Scientist: A phenylalanine on one helix sits amid the site on our target, a bacterial HicA-family toxin.

The target sequence is MGRKLRGISGQEAIEAFKKFGYSQRKGKGSHVNLVKPGSNRLTIPLHTELSVGLLANEIKKAGLTVEEFQELLGR

The starting antibody Fv is VH: QVQLVQSGAEVKKPGSSVKVSCKASGYKFKFYYMNWVRQAPGQGLEWMGRIDPRRGKTDYNGKFKGRVTITADKSTSTAYMELSSLRSEDTAVYYCARESNIVGAFDYWGQGTLVTVSS VL: DIVMTQTPLSLPVTPGEPASISCRSSKSVVFEDTSAYLYWYLQKPGQSPQLLIYQASNRLSGVPDRFSGSGSGTDFTLKISRVEAEDVGVYYCAQTLEPPYTFGGGTKVEIK

Co-folded model of the target and the binder:
């Protein structure tokens, strides 16, 4: 969790989850919903830097470890 | 350069088991479901099941009622499909197919493994 | 289980003429207003299936533009604008919205 998740924007997180098969759901607002058949829905705010706690929780909901998420992120 | 290379053809007797391997290369094996699809002679495609190599989680077509076991070895990037209690109607070509993370399609297929079940 | 119904089962075509293949699913294969989890595969004689169209309408890179997919919800169509000899084989639609994944029965396209 820790510093490995610092400095990650909402858009960067969205792109990483898309590499894991999530799709953006059509809609409005300052948040993006990500959906994947058979998986928990994710909600990602469009912030320049995500809260570490928020991002860690969404990673867990996706069934990923932090290390796996970082592989998708390209770090 | 994604490749899926399957083990060779097999001839089996009724009541025995067969285990087909599918060795993957050219991509991060653990991040993609591996599917198994069979095709009896002159027939269509039939999905048998899939495995998430990262978690070992499987989903099976209930038609096979526990006769199918799908496994994966991340250290060798190899998936396996074992079909037990073989019958003559299990004679088919067995394919492995990678499920794309991005689009959900079977984007790469193995060359197929003919399994013949005869007395 | 989502049943996939293809028509026709056999489609003899004159070279250079169009071909059209229908695929109907027993329930919508569109997930939460995002994408259709509907795919088209071609199995040429003696070969493994190969992906042509993903998510109903997108051609895989390298697939000729004479192939087009369309449709929504439960009704989908694959069209070949001008059939060529290399297009012969069996075409399958498939869904990966939910397990068990299911295929249509296939459409055998032949040159007359």
């Amino acid at each position: 969790m820790g510093r490995k998740l610092r400095g990650i924007s909402g858009q960067e997180a969205i792109e990483a989850f898309k590499k894991f098969g999530y799709s953006q759901r059509k809609g409005k607002g300052s948040h993006v919903n990500l959906v994947k058949p058979g998986s928990n829905r994710l909600t990602i705010p469009l912030h320049t830097e995500l809260s570490v706690g928020l991002l860690a929780n969404e990673i867990k909901k996706a069934g990923l470890t932090v290390e796996e998420f970082q592989e998708l992120l390209g770090r | 350069q994604v490749q899926l290379v399957q083990s060779g053809a097999e001839v089996k007797k009724p009541g025995s088991s067969v285990k087909v391997s599918c060795k993957a290369s050219g991509y991060k094996f653990k991040f993609y479901y591996m599917n198994w699809v069979r095709q009896a002679p002159g027939q269509g495609l039939e999905w048998m099941g899939r495995i998430d190599p990262r978690r070992g989680k499987t989903d099976y077509n209930g038609k096979f009622k526990g006769r199918v076991t799908i496994t994966a070895d991340k250290s060798t990037s190899t998936a396996y499909m074992e079909l037990s209690s073989l019958r003559s109607e299990d004679t088919a070509v067995y394919y492995c197919a990678r499920e794309s993370n991005i689009v959900g399609a079977f984007d790469y297929w193995g060359q197929g493994t003919l399994v013949t079940v005869s007395s | 289980d989502i049943v996939m119904t293809q028509t026709p089962l056999s489609l003899p075509v004159t070279p250079g003429e169009p071909a059209s293949i229908s695929c109907r699913s027993s329930k919508s294969v569109v997930f939460e207003d995002t994408s259709a989890y509907l795919y088209w595969y071609l199995q040429k004689p003696g070969q493994s299936p190969q992906l042509l169209i993903y998510q109903a309408s997108n051609r895989l890179s390298g697939v000729p533009d004479r192939f087009s997919g369309s449709g929504s919800g439960t009704d989908f169509t694959l069209k070949i604008s001008r059939v060529e000899a290399e297009d012969v084989g069996v075409y399958y639609c498939a869904q990966t919205l939910e397990p068990p994944y299911t295929f249509g029965g296939g459409t055998k396209v032949e040159i007359k």

What meets that ring?

Colleague: Target Phe20 meets heavy-chain Phe31, Arg54 and Asn101, numbering sequentially along each chain. All structures and outcomes here are computed predictions, unchecked by experiment.

Scientist: Heavy-chain Arg55 hydrogen-bonds to target Gly63's backbone, and light-chain Phe31 rests on target Val35, Lys36 and Pro37. Does binding get worse or better with heavy-chain p.Arg55Tyr + light-chain p.Phe31Glu?

Colleague: Far worse, most likely, with no reliable placement predicted. Charge probably suits that greasy patch poorly, but either mutation could be responsible.

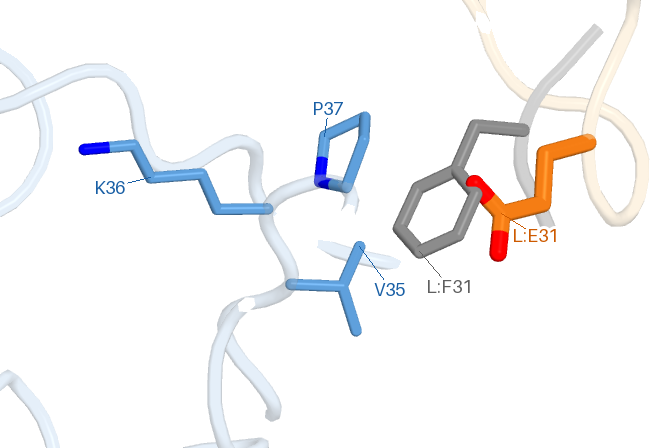
Light-chain p.Phe31Glu laid onto the earlier pose beside target Val35, Lys36 and Pro37, with the old side chain gray, the new orange and the target blue. Dashes in these pictures mark polar contacts in a single prediction; a bond that most other predictions lack is treated as absent in the text.

Scientist: Heavy-chain Lys28 grazes target Glu71, and light-chain Thr34 lies against target Ser23 and Arg25. Would heavy-chain p.Lys28Asn + light-chain p.Thr34Tyr lose grip?

Colleague: No, its predicted grip stays about the same. Asn28 still grazes Glu71, and Tyr34 keeps only Arg25, whose salt bridge with light-chain Glu32 disappears. The ring may compensate. The baseline remains the starting design.

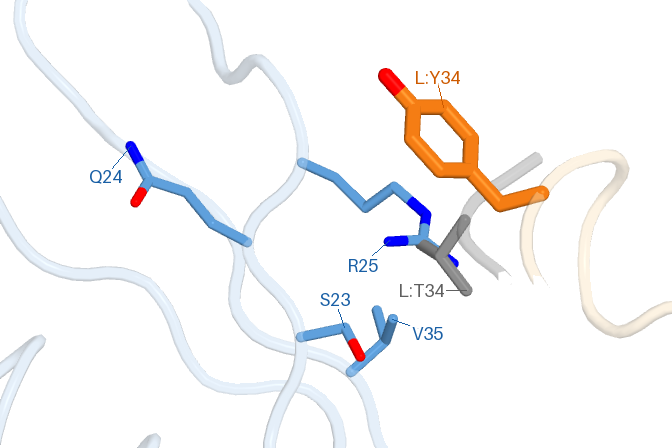
Light-chain p.Thr34Tyr near target Ser23 and Arg25.

Scientist: Heavy-chain Arg54 touches target Phe20, bonds to Gly63's backbone and pairs with Glu68. Describe heavy-chain p.Arg54Tyr + light-chain p.Thr34Val, which also alters the Ser23 and Arg25 contact.

Colleague: Decline, as predicted, and the pose becomes uncertain. Tyrosine cannot replace arginine's salt bridge, a plausible cause, though valine may contribute.

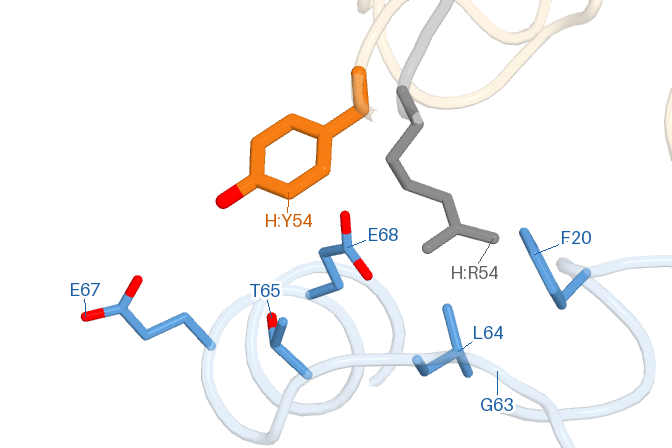
Heavy-chain p.Arg54Tyr near target Phe20, Gly63 and Glu68.

Scientist: Heavy-chain Asp52 has no consistent contact, and Ile102 brushes target Lys18. Does heavy-chain p.Asp52Glu + p.Ile102Arg leave binding intact?

Colleague: Yes, and it improves predicted binding, becoming the baseline. Glu52 just reaches target Phe20, while Arg102 lies along Lys18 and forms a salt bridge with Glu15. Light-chain Glu32 gains a backbone hydrogen bond to target Arg25. Longer reach may help at either position.

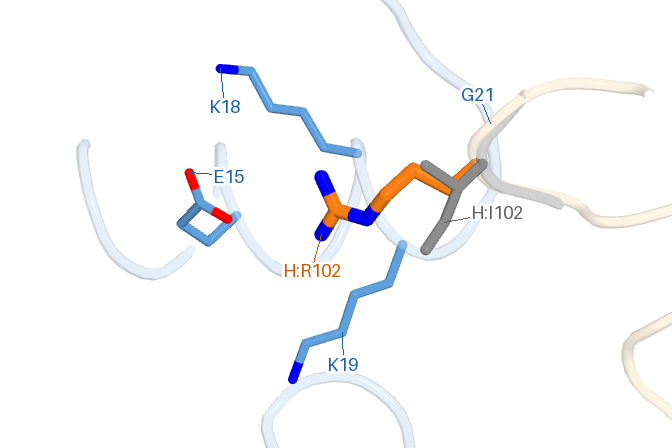
Heavy-chain p.Ile102Arg near target Glu15 and Lys18.

Scientist: Light-chain Phe31 still covers target Val35, Lys36 and Pro37. Is binding worse or better with p.Phe31Tyr there?

Colleague: Most likely neither. Tyrosine covers the same residues, so the ring seems to do the work. The baseline stands.

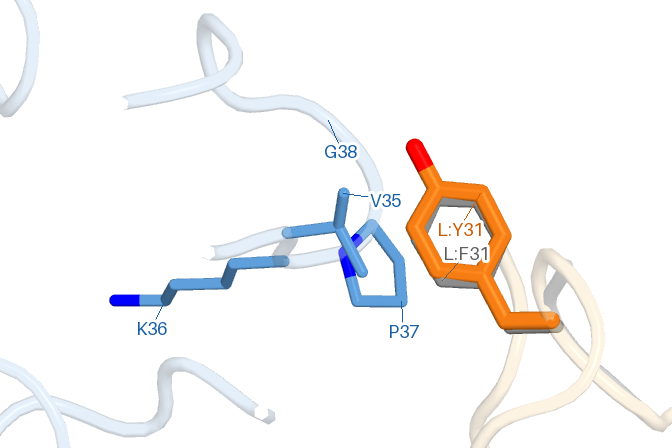
Light-chain p.Phe31Tyr near target Val35, Lys36 and Pro37.

Scientist: Heavy-chain Arg102 holds target Glu15 and Lys18. Would p.Arg102Glu there loosen the grip?

Colleague: No, the modelled grip hardly changes, and Arg102 stays. Glu102 only skims target Lys18 and Lys19, while heavy-chain Asn101 bonds to Lys19's backbone. The Glu15 bridge looks dispensable.

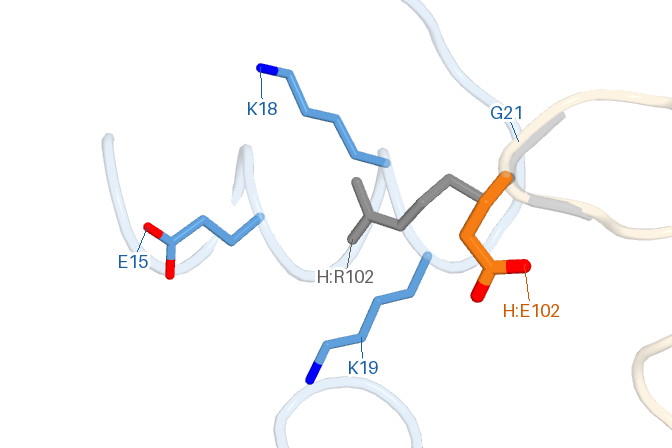
Heavy-chain p.Arg102Glu near target Glu15, Lys18 and Lys19.

Scientist: Light-chain Phe31 and Thr34 cover the target's Val35–Pro37 stretch and its Ser23 and Arg25. How would you sum up light-chain p.Phe31Val + p.Thr34Ile?

Colleague: A steep predicted decline. Val31 loses steady contact and Ile34 scarcely reaches Arg25. Light-chain Glu32 releases Arg25, and heavy-chain Arg102 releases target Glu15. Valine is probably too short to replace the ring, though the mutations are not separated.

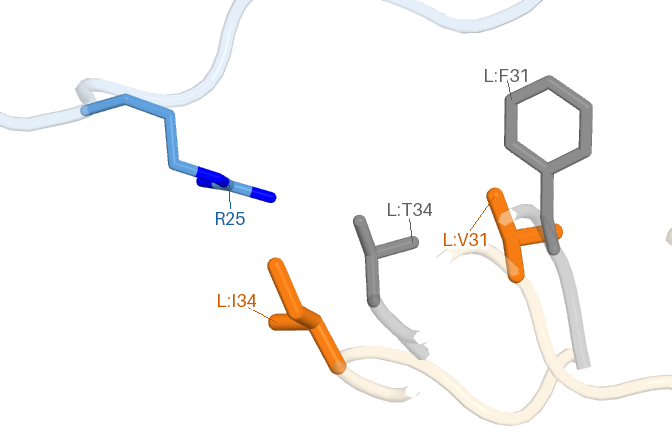
Light-chain p.Phe31Val + p.Thr34Ile near target Arg25, with the old binder laid onto the new pose.

Scientist: Heavy-chain Lys28 now bonds to target Glu71's backbone, and Arg102 engages Glu15 and Lys18. Does heavy-chain p.Lys28Tyr + p.Arg102Pro leave binding intact?

Colleague: No, it severely impairs predicted binding. Tyr28 makes no lasting contact, and Pro102 sits against target Gly21. Since glutamate is tolerated at 102, proline may distort the loop, or losing Lys28's bond may hurt.

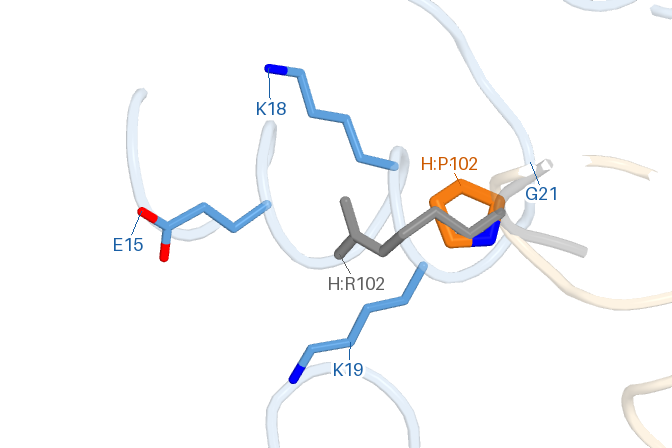
Heavy-chain p.Arg102Pro near target Glu15, Lys18 and Gly21.

Scientist: Neither heavy-chain Lys57 nor light-chain Ala56 steadily touches the target. Is heavy-chain p.Lys57Asp + light-chain p.Ala56Gly worse or better for binding?

Colleague: Better, most likely, and both mutations join the baseline. Neither new residue makes steady contact either, so the contacts don't explain the gain.

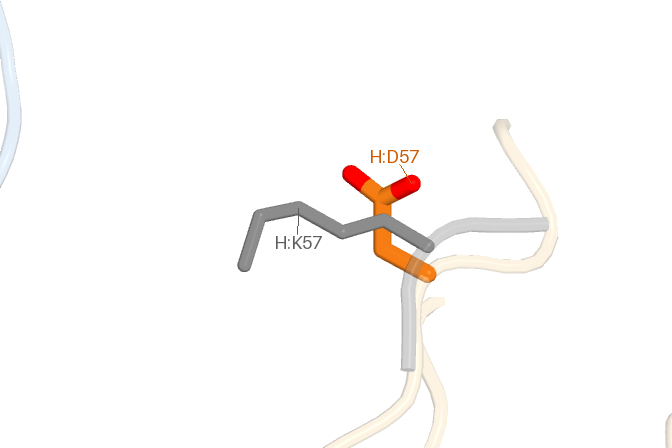
Heavy-chain p.Lys57Asp, with no target residue close enough to draw.

Scientist: Light-chain Glu32 pairs with target Arg25 and Arg41, while Thr34 touches Ser23 and Arg25. Would light-chain p.Glu32Gln + p.Thr34Trp lose grip?

Colleague: Yes, its predicted grip loosens. Gln32 merely brushes target Arg25 and Val35, Trp34 keeps only Ser23, and heavy-chain Arg102 sits near the like-charged target Lys18. Removing an acid facing two arginines is a likely cost, but tryptophan's bulk could matter too.

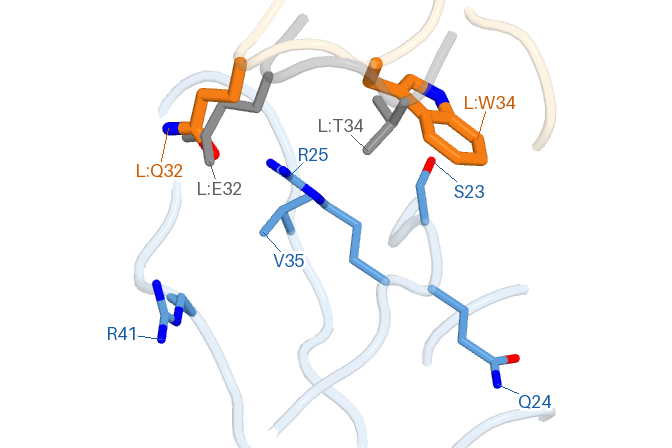
Light-chain p.Glu32Gln + p.Thr34Trp near target Ser23, Arg25 and Arg41.

Scientist: On this baseline, light-chain Phe31 again meets target Val35, Lys36 and Pro37. What is the consequence of light-chain p.Phe31Tyr now?

Colleague: None to speak of, by prediction. The contacts persist and the hydroxyl apparently adds little, so phenylalanine stays.

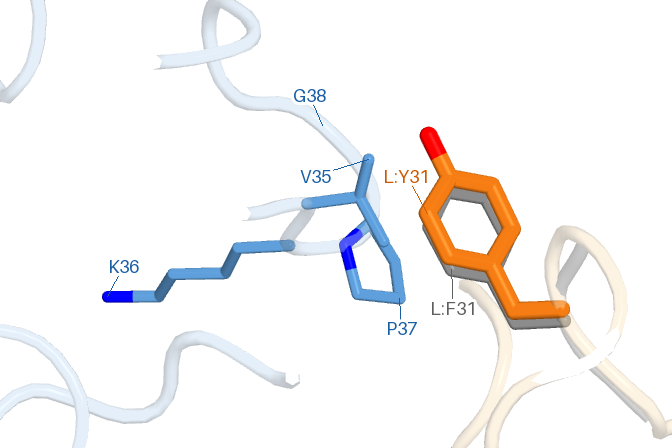
Light-chain p.Phe31Tyr beside target Val35, Lys36 and Pro37.

Scientist: Heavy-chain Glu52 skims target Phe20. Does heavy-chain p.Glu52Asp + light-chain p.Phe31Tyr, at that same Val35–Pro37 patch, leave binding intact?

Colleague: No, it impairs predicted binding. Tyr31 keeps its contacts, but Asp52 loses Phe20. Added hydrogen bonds, from heavy-chain Asn101 to target Gly21 and light-chain Ser35 to target Ser23, don't compensate. Since tyrosine alone is neutral, the shorter acid is the likely cause.

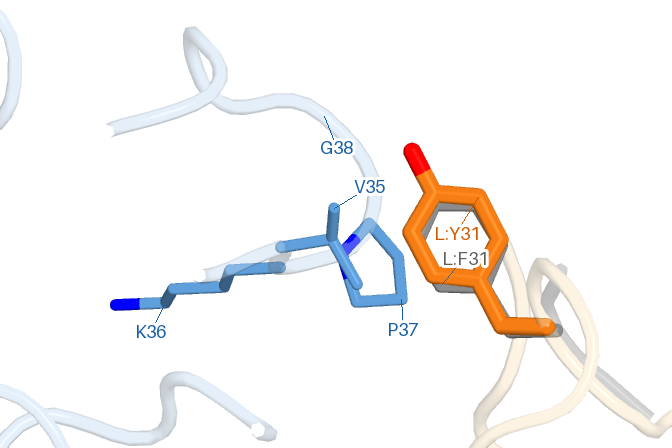
The light-chain p.Phe31Tyr mutation near target Val35, Lys36 and Pro37.

Scientist: Heavy-chain Phe31 nestles among target Phe20, Glu68, Glu71 and Leu72, and light-chain Thr34 still meets Ser23 and Arg25. Is binding worse or better with heavy-chain p.Phe31Tyr + light-chain p.Thr34Phe?

Colleague: Much worse, most likely. Tyr31 hydrogen-bonds to Glu71 and Glu68's backbone but leaves Phe20 and Leu72. Phe34 keeps only Arg25, which light-chain Glu32 releases. The hydroxyl may draw the ring off its hydrophobic partners, though either mutation could be responsible.

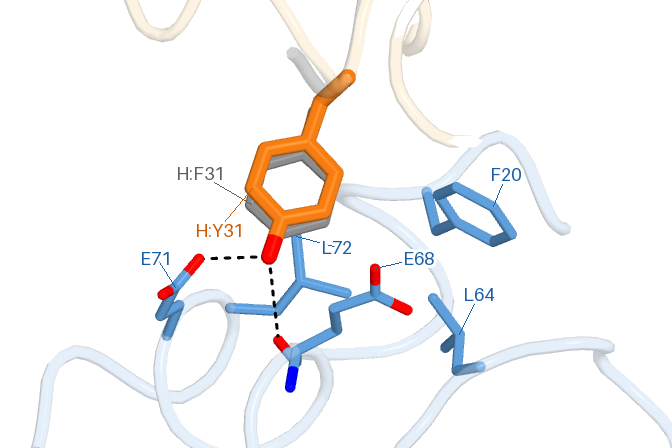
Heavy-chain p.Phe31Tyr near target Phe20, Glu68, Glu71 and Leu72.

Scientist: From that same pocket, would heavy-chain p.Phe31Trp alone lose grip?

Colleague: No, its expected grip is about the same. Trp31 retains phenylalanine's partners, adds target Leu64 and hydrogen-bonds to Glu71, but heavy-chain Arg102 loses target Glu15. The pocket seems to accept a larger ring without rewarding it, and the baseline holds.

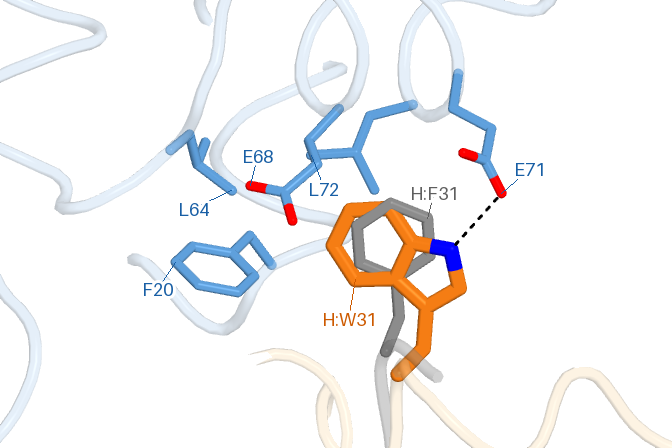
Heavy-chain p.Phe31Trp near target Phe20, Leu64, Glu71 and Leu72.

Scientist: Heavy-chain Gly104 has no stable contact. What is your word for heavy-chain p.Gly104His?

Colleague: Improvement, as predicted, so this mutant becomes the baseline. His104 rests against target Gly21 and hydrogen-bonds to its backbone. Heavy-chain Asn101 settles against target Lys19 and Gly21, and light-chain Asp33 pairs with target Arg25, although light-chain Leu97 leaves target Pro37. Histidine probably fills space beside a backbone that glycine leaves exposed.

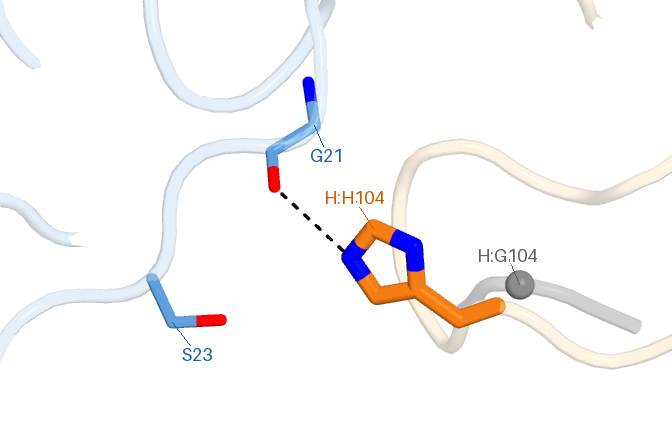
Heavy-chain p.Gly104His near target Gly21 and Ser23.

Scientist: Which design comes out best overall?

Colleague: The one carrying heavy-chain p.Asp52Glu + p.Lys57Asp + p.Ile102Arg + p.Gly104His and light-chain p.Ala56Gly. It is predicted to bind far better than the start, with a confidently modelled interface.

Its sequence is VH: QVQLVQSGAEVKKPGSSVKVSCKASGYKFKFYYMNWVRQAPGQGLEWMGRIEPRRGDTDYNGKFKGRVTITADKSTSTAYMELSSLRSEDTAVYYCARESNRVHAFDYWGQGTLVTVSS VL: DIVMTQTPLSLPVTPGEPASISCRSSKSVVFEDTSAYLYWYLQKPGQSPQLLIYQGSNRLSGVPDRFSGSGSGTDFTLKISRVEAEDVGVYYCAQTLEPPYTFGGGTKVEIK

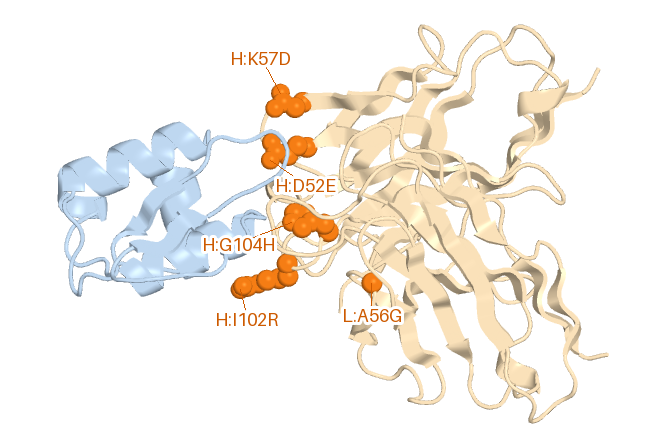
The final complex, target pale blue and binder pale orange, with side chains that differ from the start as orange spheres.

Scientist: So what does this target want?

Colleague: The predictions favor two aromatic anchors: phenylalanine or tryptophan at heavy-chain 31 against target Phe20 and Leu72, and phenylalanine or tyrosine at light-chain 31 over target Val35–Pro37. Complementary charges accompany them, with heavy-chain Lys30 and Arg54 facing target Glu71 and Glu68, and light-chain Asp33 and Glu32 facing target Arg25 and Arg41. They also favor glutamate over aspartate at heavy-chain 52, and histidine at 104 beside Asn101 to engage the target backbone. Heavy-chain 102 accepts either charge.

Judging only from paired mutations, they argue against a small or charged residue at light-chain 31, neutralizing light-chain Glu32, tyrosine at heavy-chain 31 or 54, and proline at heavy-chain 102.